Biochemist: A tyrosine juts from a helix of our target, an archaeal hydrogenase maturation protease, with phenylalanines and leucines nearby.

The target sequence: MRKILVFGNPYLEEDNLAFRLGEKLGKKGFRVEHCTKPDDLLNYELKDVLILDVAKGIDKVEVFDDIDSLEFSVIFSLHDFDLSYFLKLLKETGKVEKVNIIGIPQGYDEEKAVKEIQELIKGLV

The starting minibinder: SKIERVESIEKLVRELKEQLERFKKEIPKMSPKERKYELRIKGAELGLLYEAISQLDSKNRVDFVISPNFDIEKKLKILDYLIEALRKIRKKQ

Predicted structure:
């Protein structure tokens, strides 16, 4: 079973949907680890993990698997850091080639998100 | 190509500069801990950009320590220096 890396800013308390979804997924038997800073990614082989993060600019749960196609109109995590920018840097330095990001709309229904995440994980196998 | 890679990296440098300029506007709304956390992330990103440019041409290395704790103005000055380093690399092509 692939490890799920959940991103959340430990200093923002008003919306930590990805953290709460990670807890629900953990109770369903998924392997979940929390990442609080982008350099945590350097400890993983990113092709072998799923990254779960809240995104702006989307209206449903989506998979992003092409680093070069990530756009600034889709902002992963709040304004505290930009995951898409960091992944582009990792690619430019040769530290990553392939990634799988599950983006969750801000304020999305948690039960709906859990179901959609599970379906997307089935499609990634 | 090397020219395409130089252009890609320059875009990333300019994007970080824009992020830092927006971040300056957000600082009054942030707690001290939140500000320190964000500056550390921007410092890590700056270090990666420096590494990427060093991979292109080691002769354009800057002989100083990049600290995650450098303030925003120091980070912006380093980014301007990286833009100039990329310009020099491009002219050699």
């Amino acid at each position: 079973m692939r490890k799920i890396l959940v991103f959340g800013n430990p200093y923002l308390e008003e919306d930590n949907l990805a953290f709460r979804l990670g807890e629900k997924l953990g109770k369903k038997g998924f392997r979940v680890e929390h990442c609080t800073k982008p350099d945590d990614l350097l400890n993983y082989e990113l092709k072998d993990v799923l990254i779960l993060d809240v995104a702006k600019g989307i209206d449903k749960v989506e998979v992003f698997d092409d680093i070069d196609s990530l756009e600034f109109s889709v902002i992963f995590s709040l304004h505290d850091f930009d995951l898409s920018y960091f992944l582009k840097l990792l690619k430019e330095t040769g530290k990553v080639e392939k990634v799988n990001i599950i983006g969750i709309p801000q304020g999305y229904d948690e039960e709906k998100a859990v179901k959609e995440i599970q379906e997307l994980i089935k499609g990634l196998v | 190509s090397k020219i395409e890679r130089v252009e890609s990296i320059e875009k990333l440098v300019r994007e970080l500069k824009e992020q830092l300029e927006r971040f300056k506007k957000e600082i009054p709304k942030m707690s001290p801990k939140e500000r320190k956390y964000e500056l550390r992330i921007k410092g890590a990103e700056l270090g990666l950009l420096y590494e990427a440019i060093s991979q292109l041409d080691s002769k354009n290395r800057v002989d100083f320590v990049i600290s995650p704790n450098f303030d925003i103005e120091k980070k912006l000055k380093i980014l301007d220096y990286l833009i100039e380093a990329l310009r020099k690399i491009r002219k050699k092509q």

Structural biologist: That is the target's Tyr85, which both of the binder's first two helices touch. Every structure and binding effect here is computed, not measured.

Biochemist: Does the E15I/L48N/E51W mutant bind more tightly?

Structural biologist: No, predicted binding is far weaker, with no reliable pose. The binder's Leu48 originally meets target Phe86, Leu89 and Leu90, which probably suit asparagine poorly. Glu51's salt bridge to target Lys95 also goes, so blame is unclear.

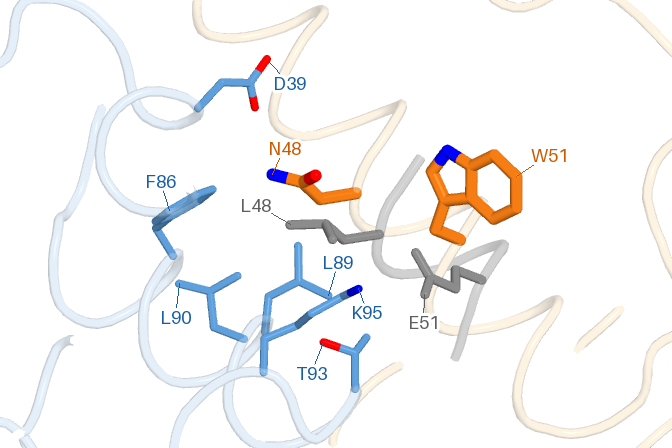
L48N and E51W near target Phe86, Leu89 and Lys95, with old side chains gray, new ones orange and target residues blue. In every panel, a dashed line is a polar contact in that particular model; the text follows the consensus of the predictions, so the two can differ.

Biochemist: Is R5N worth synthesizing?

Structural biologist: No, it is predicted to bind much worse, and its placement is uncertain. On the first helix, Arg5 bonds to target Glu92's carboxylate and backbone; short, neutral asparagine presumably cannot do both.

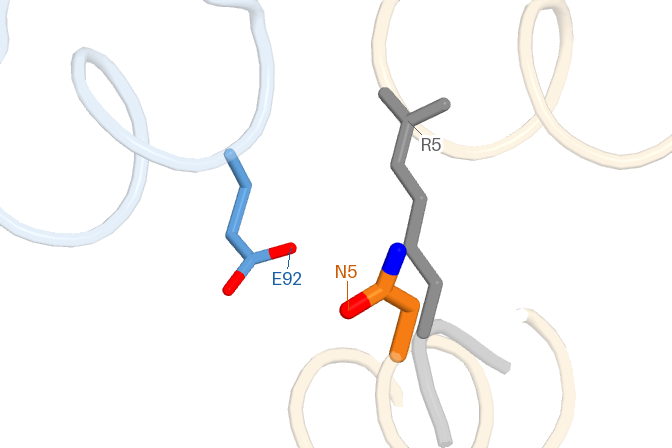
R5N beside target Glu92.

Biochemist: Explain what S8T/E34D/R40Q does.

Structural biologist: It severely impairs predicted binding, leaving no dependable pose. Ser8 hydrogen-bonds to target Glu92, Glu34 touches target Tyr11, and Arg40 pairs with target Asp39. Their effects cannot be separated.

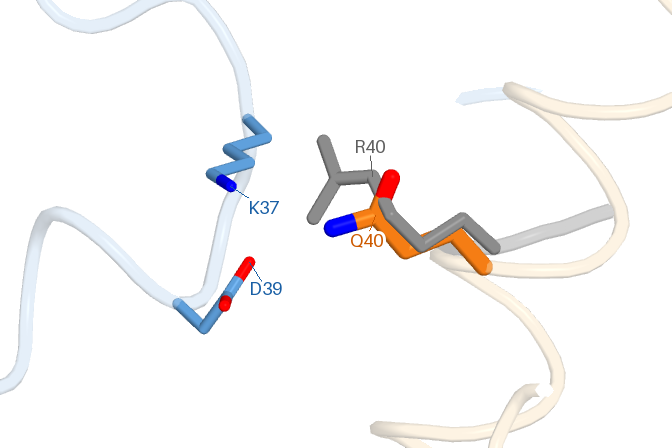
R40Q near target Lys37 and Asp39.

Biochemist: How does E34V/I41M/L49V affect the bound state?

Structural biologist: It is strongly destabilised in the model, with no settled arrangement. On the second helix, Ile41 contacts target Pro38 and Phe81, and Leu49 meets target Leu89. Reshaping these side chains may spoil the fit.

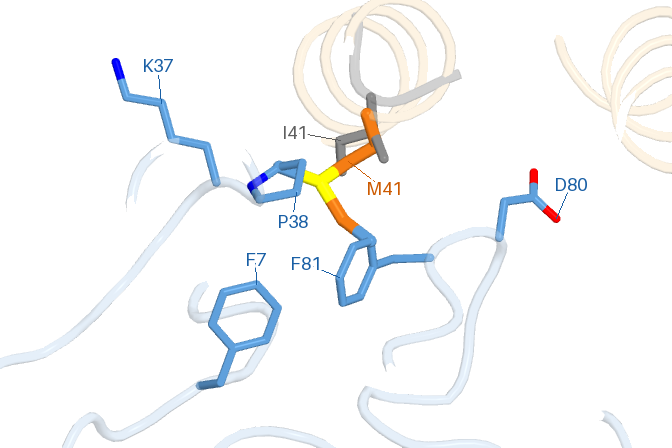
I41M near target Pro38 and Phe81.

Biochemist: Is binding diminished with L12M?

Structural biologist: Yes, greatly, by prediction, and no trustworthy pose emerges. The binder's Leu12 nestles against target Tyr85, Lys88 and Leu89. Methionine is also hydrophobic, so leucine's branched shape may matter.

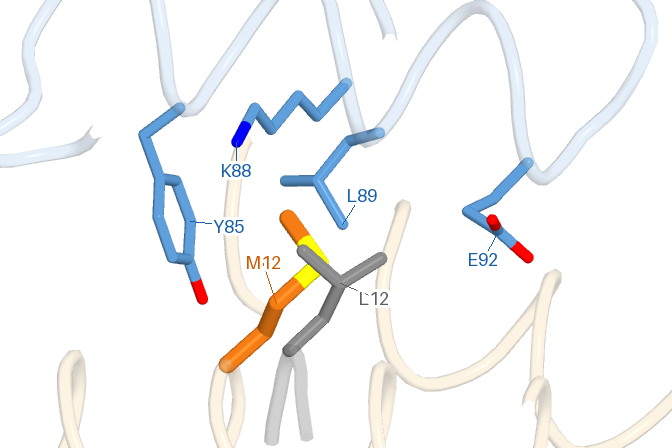
L12M near target Tyr85, Lys88 and Leu89.

Biochemist: Does R5Y/K33Y/Y37K bind more tightly?

Structural biologist: No, modelled binding is far weaker and the pose unresolved. The binder's Tyr37 spans target loop residues Asn9 to Tyr11, Thr36 and Lys37, a surface lysine probably covers poorly. But losing Arg5 is already predicted to hurt by itself.

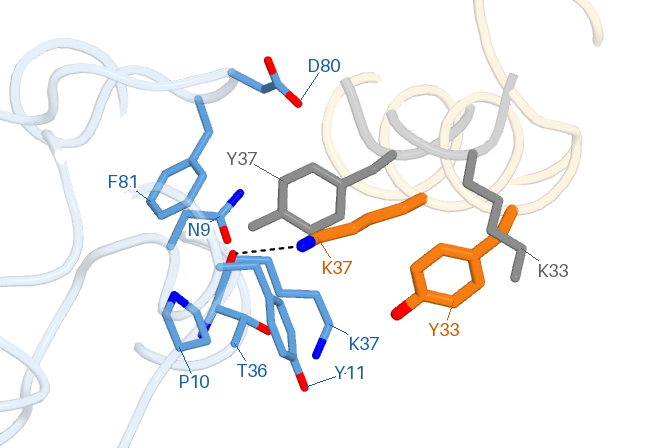
Y37K and K33Y near target Pro10, Tyr11, Thr36 and Lys37.

Biochemist: Would I9Y be worth making?

Structural biologist: No, it is expected to bind much worse, without a convincing pose. Ile9 rests against target Glu92; a ring might crowd that spot, but the contacts don't settle it.

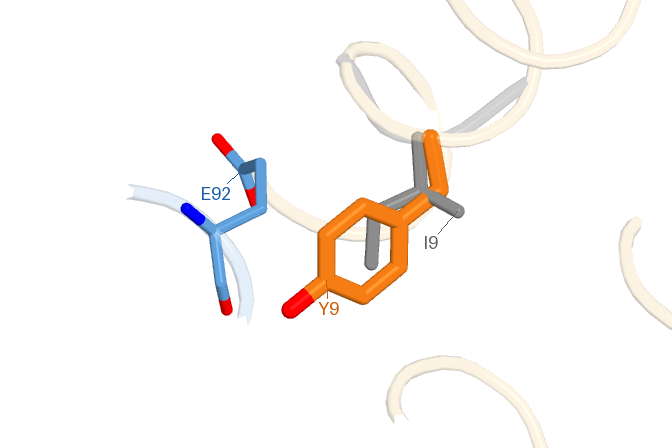
I9Y, laid onto the earlier design's pose, beside target Glu92.

Biochemist: What does E34A/K42L/L49E do?

Structural biologist: It badly impairs predicted binding, and the placement becomes unreliable. Lys42 has no steady contact to lose, but Glu49 would put charge against target Leu89, a plausible culprit.

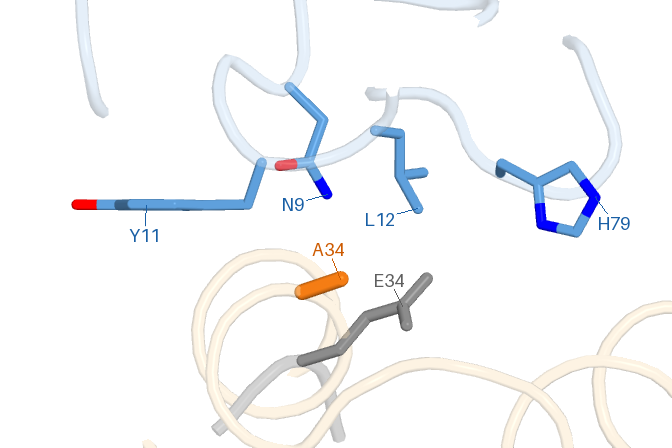
E34A near target Asn9, Tyr11 and Leu12.

Biochemist: How would you characterise E15D/E45G/E51Q?

Structural biologist: The computed complex is greatly destabilised, with no clear pose. Glu45 lies across target Tyr85, Phe86 and Leu89; glycine removes that surface and tends to loosen helices. Glu51's charge also disappears. We still keep the starting design.

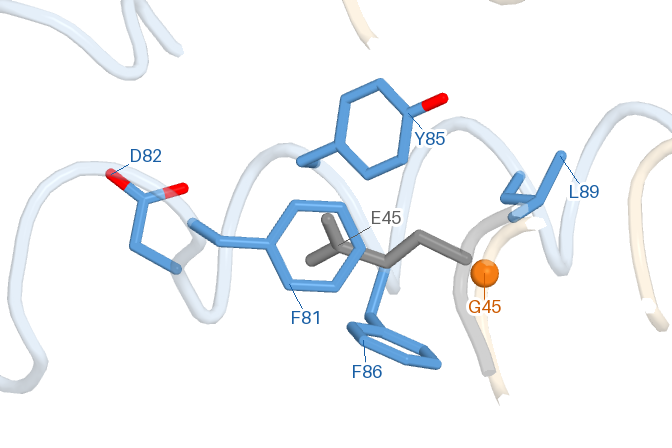
E45G near target Tyr85, Phe86 and Leu89.

Biochemist: Is binding diminished with E34R?

Structural biologist: No, predicted binding is enhanced. Arginine keeps the contact with target Tyr11, reaches target Leu12 and forms a salt bridge with target Asp80. Positive charge plausibly suits this acidic neighbourhood. This becomes the working design.

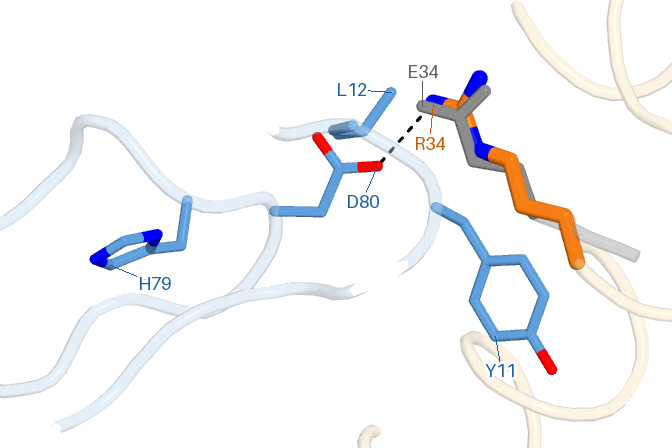
E34R near target Tyr11, Leu12 and Asp80.

Biochemist: Does adding R40Y tighten binding?

Structural biologist: No, predicted binding is weaker. Tyrosine trades the salt bridge to target Asp39 for a hydrogen bond and leaves target Lys37, while Arg34 loses target Tyr11. The ring may shift the helix, and we leave it out.

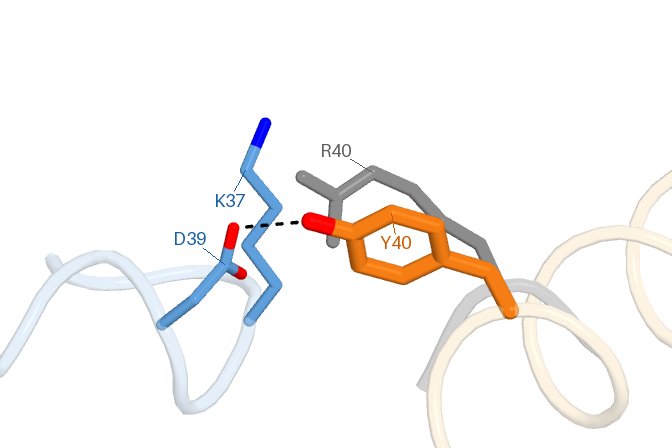
R40Y near target Lys37 and Asp39.

Biochemist: Is K33E/R40E/A52I worth synthesizing?

Structural biologist: Likely yes, as it is predicted to bind better. Where Ala52 only grazes the target, isoleucine fits against its Leu89, Glu92 and Thr93. Neither new glutamate makes a steady contact, and Ser8 and Ile9 release target Glu92. The added packing may compensate, though it isn't isolated. All three join the working design.

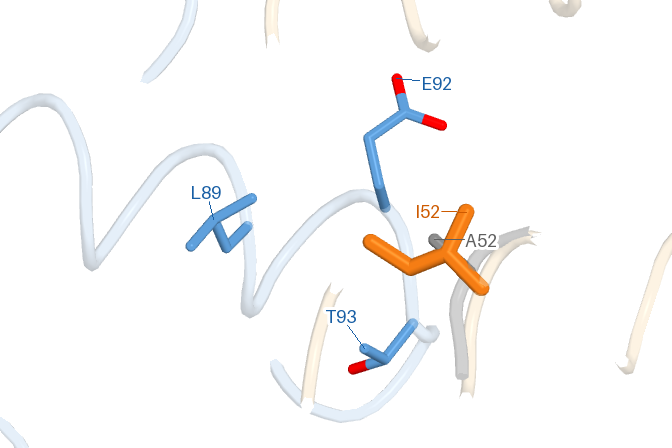
A52I near target Leu89, Glu92 and Thr93.

Biochemist: Explain what Q19K/I41V/E45Y does.

Structural biologist: It enhances predicted binding. Tyr45 retains glutamate's contacts, adds target Pro38 and Phe81, and hydrogen-bonds to Phe81's backbone. The smaller Val41 gives up Phe81, perhaps making room. Lys19, unlike glutamine, forms a salt bridge with target Asp80, and the binder's Leu16 and Leu20 now reach Phe81. The credit belongs to the set, which enters the working design.

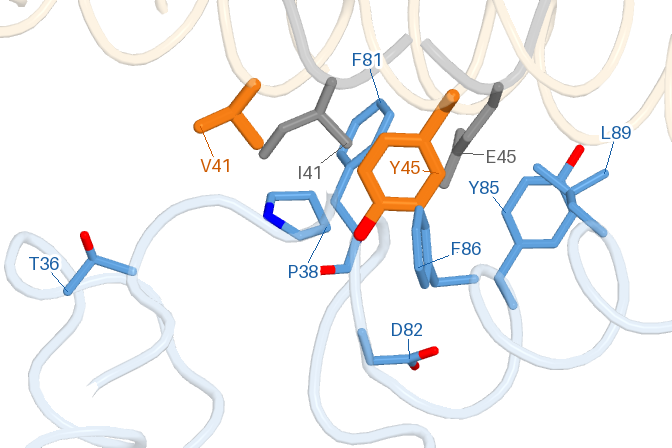
E45Y and I41V near target Pro38, Phe81, Tyr85 and Phe86.

Biochemist: What is the impact of S8R/R34K/S54M on the bound state?

Structural biologist: It is destabilised in the model. Arg8 gains a salt bridge with target Glu92, and Met54 finds no steady partner. Lys34 loses target Tyr11, and the binder's Tyr37 and Glu38 lose target Pro10 and Asn9. Arginine's broad tip may hold that loop better, so we keep the working design.

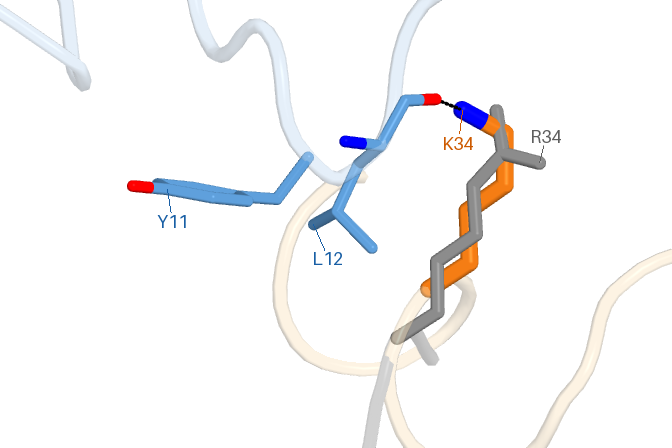
R34K near target Tyr11 and Leu12.

Biochemist: Is binding diminished with V41P/Y45L/L48N?

Structural biologist: Yes, sharply, by prediction, with no credible pose. Proline can break the helix, leucine lacks Tyr45's ring and hydroxyl, and Asn48 is polar where leucine meets target Phe86 and Leu90. Any could be responsible.

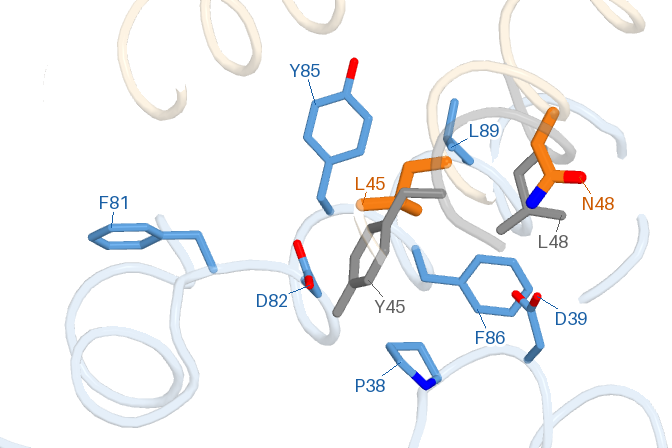
Y45L and L48N near target Phe81, Tyr85, Phe86 and Leu89.

Biochemist: Does L12T/L16M/E33D bind more tightly?

Structural biologist: No, computed binding is weaker. Met16 preserves leucine's contacts and Asp33 stays marginal, but the shorter Thr12 no longer reaches target Leu89. That gap is the likeliest cost, so the working design stands.

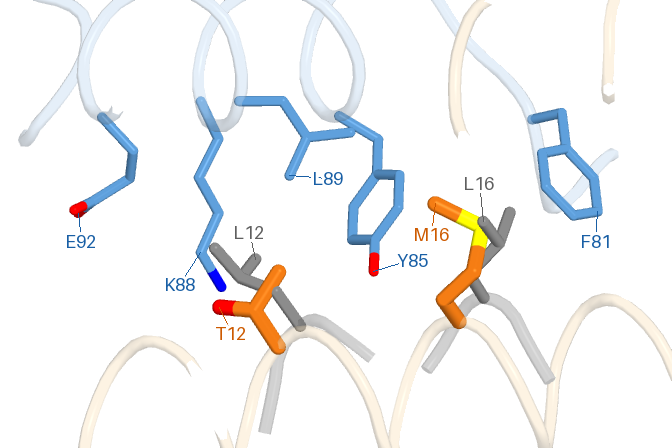
L12T and L16M near target Phe81, Tyr85 and Leu89.

Biochemist: Is E40Y/Y45F/S67N worth making?

Structural biologist: No, it is predicted to bind worse. Phe45 keeps the packing but loses the hydrogen bond to target Phe81. Glu40 pairs with target Lys37 in the working design, and Tyr40 swaps that salt bridge for a hydrogen bond to target Asp39. Lys19 loses its salt bridge too, while Asn67, in a loop, has no steady contact. Tyr40 alone also weakens modelled binding, so the missing hydroxyl may not be the cause.

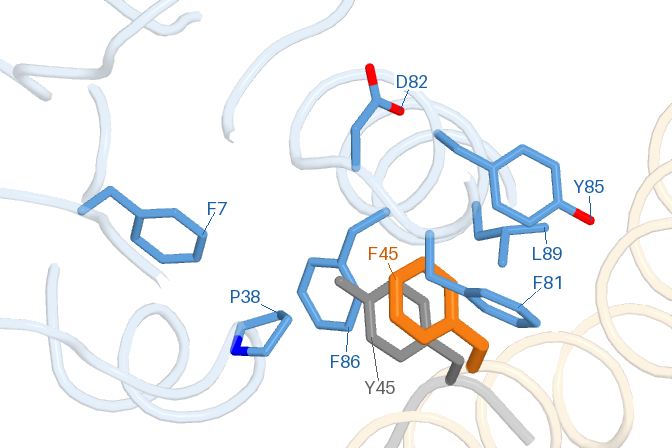
Y45F near target Pro38, Phe81, Tyr85 and Phe86.

Biochemist: Which design comes out best?

Structural biologist: The one carrying Q19K/K33E/E34R/R40E/I41V/E45Y/A52I, with a confidently modelled interface and far better predicted binding than the start.

Its sequence: SKIERVESIEKLVRELKEKLERFKKEIPKMSPERRKYELEVKGAYLGLLYEIISQLDSKNRVDFVISPNFDIEKKLKILDYLIEALRKIRKKQ

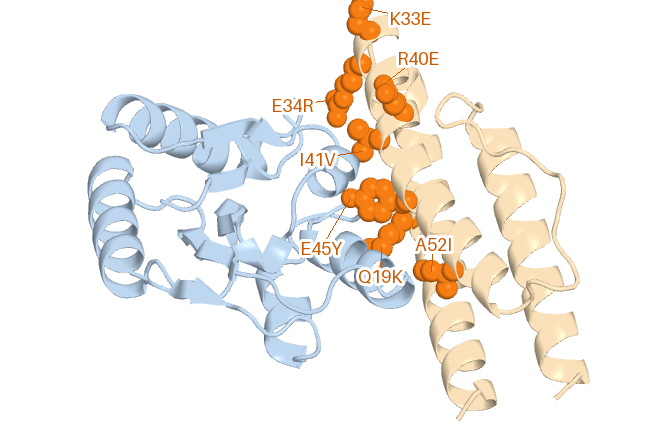
The final complex, with the target pale blue, the binder pale orange and side chains that differ from the start as orange spheres.

Biochemist: What does this target want from a binder?

Structural biologist: The predictions favor hydrophobic cover for its Phe81, Tyr85, Phe86 and Leu89: leucines at binder positions 12, 16, 48 and 49, tyrosine at 45 beside valine at 41, and isoleucine at 52. Binder Tyr37 and Arg34 cover the loop around target Tyr11. At the rim, they favor opposite charges: binder Arg5 with target Glu92, Lys19 with Asp80, Glu40 with Lys37, and Glu51 with Lys95. Many of these preferences are inferred from combined mutations.

Single mutations argue against asparagine at binder position 5, methionine at 12, and tyrosine at 9 or 40. Less directly, the predictions discourage polar residues at 48 and 49, and glycine or proline within the second helix.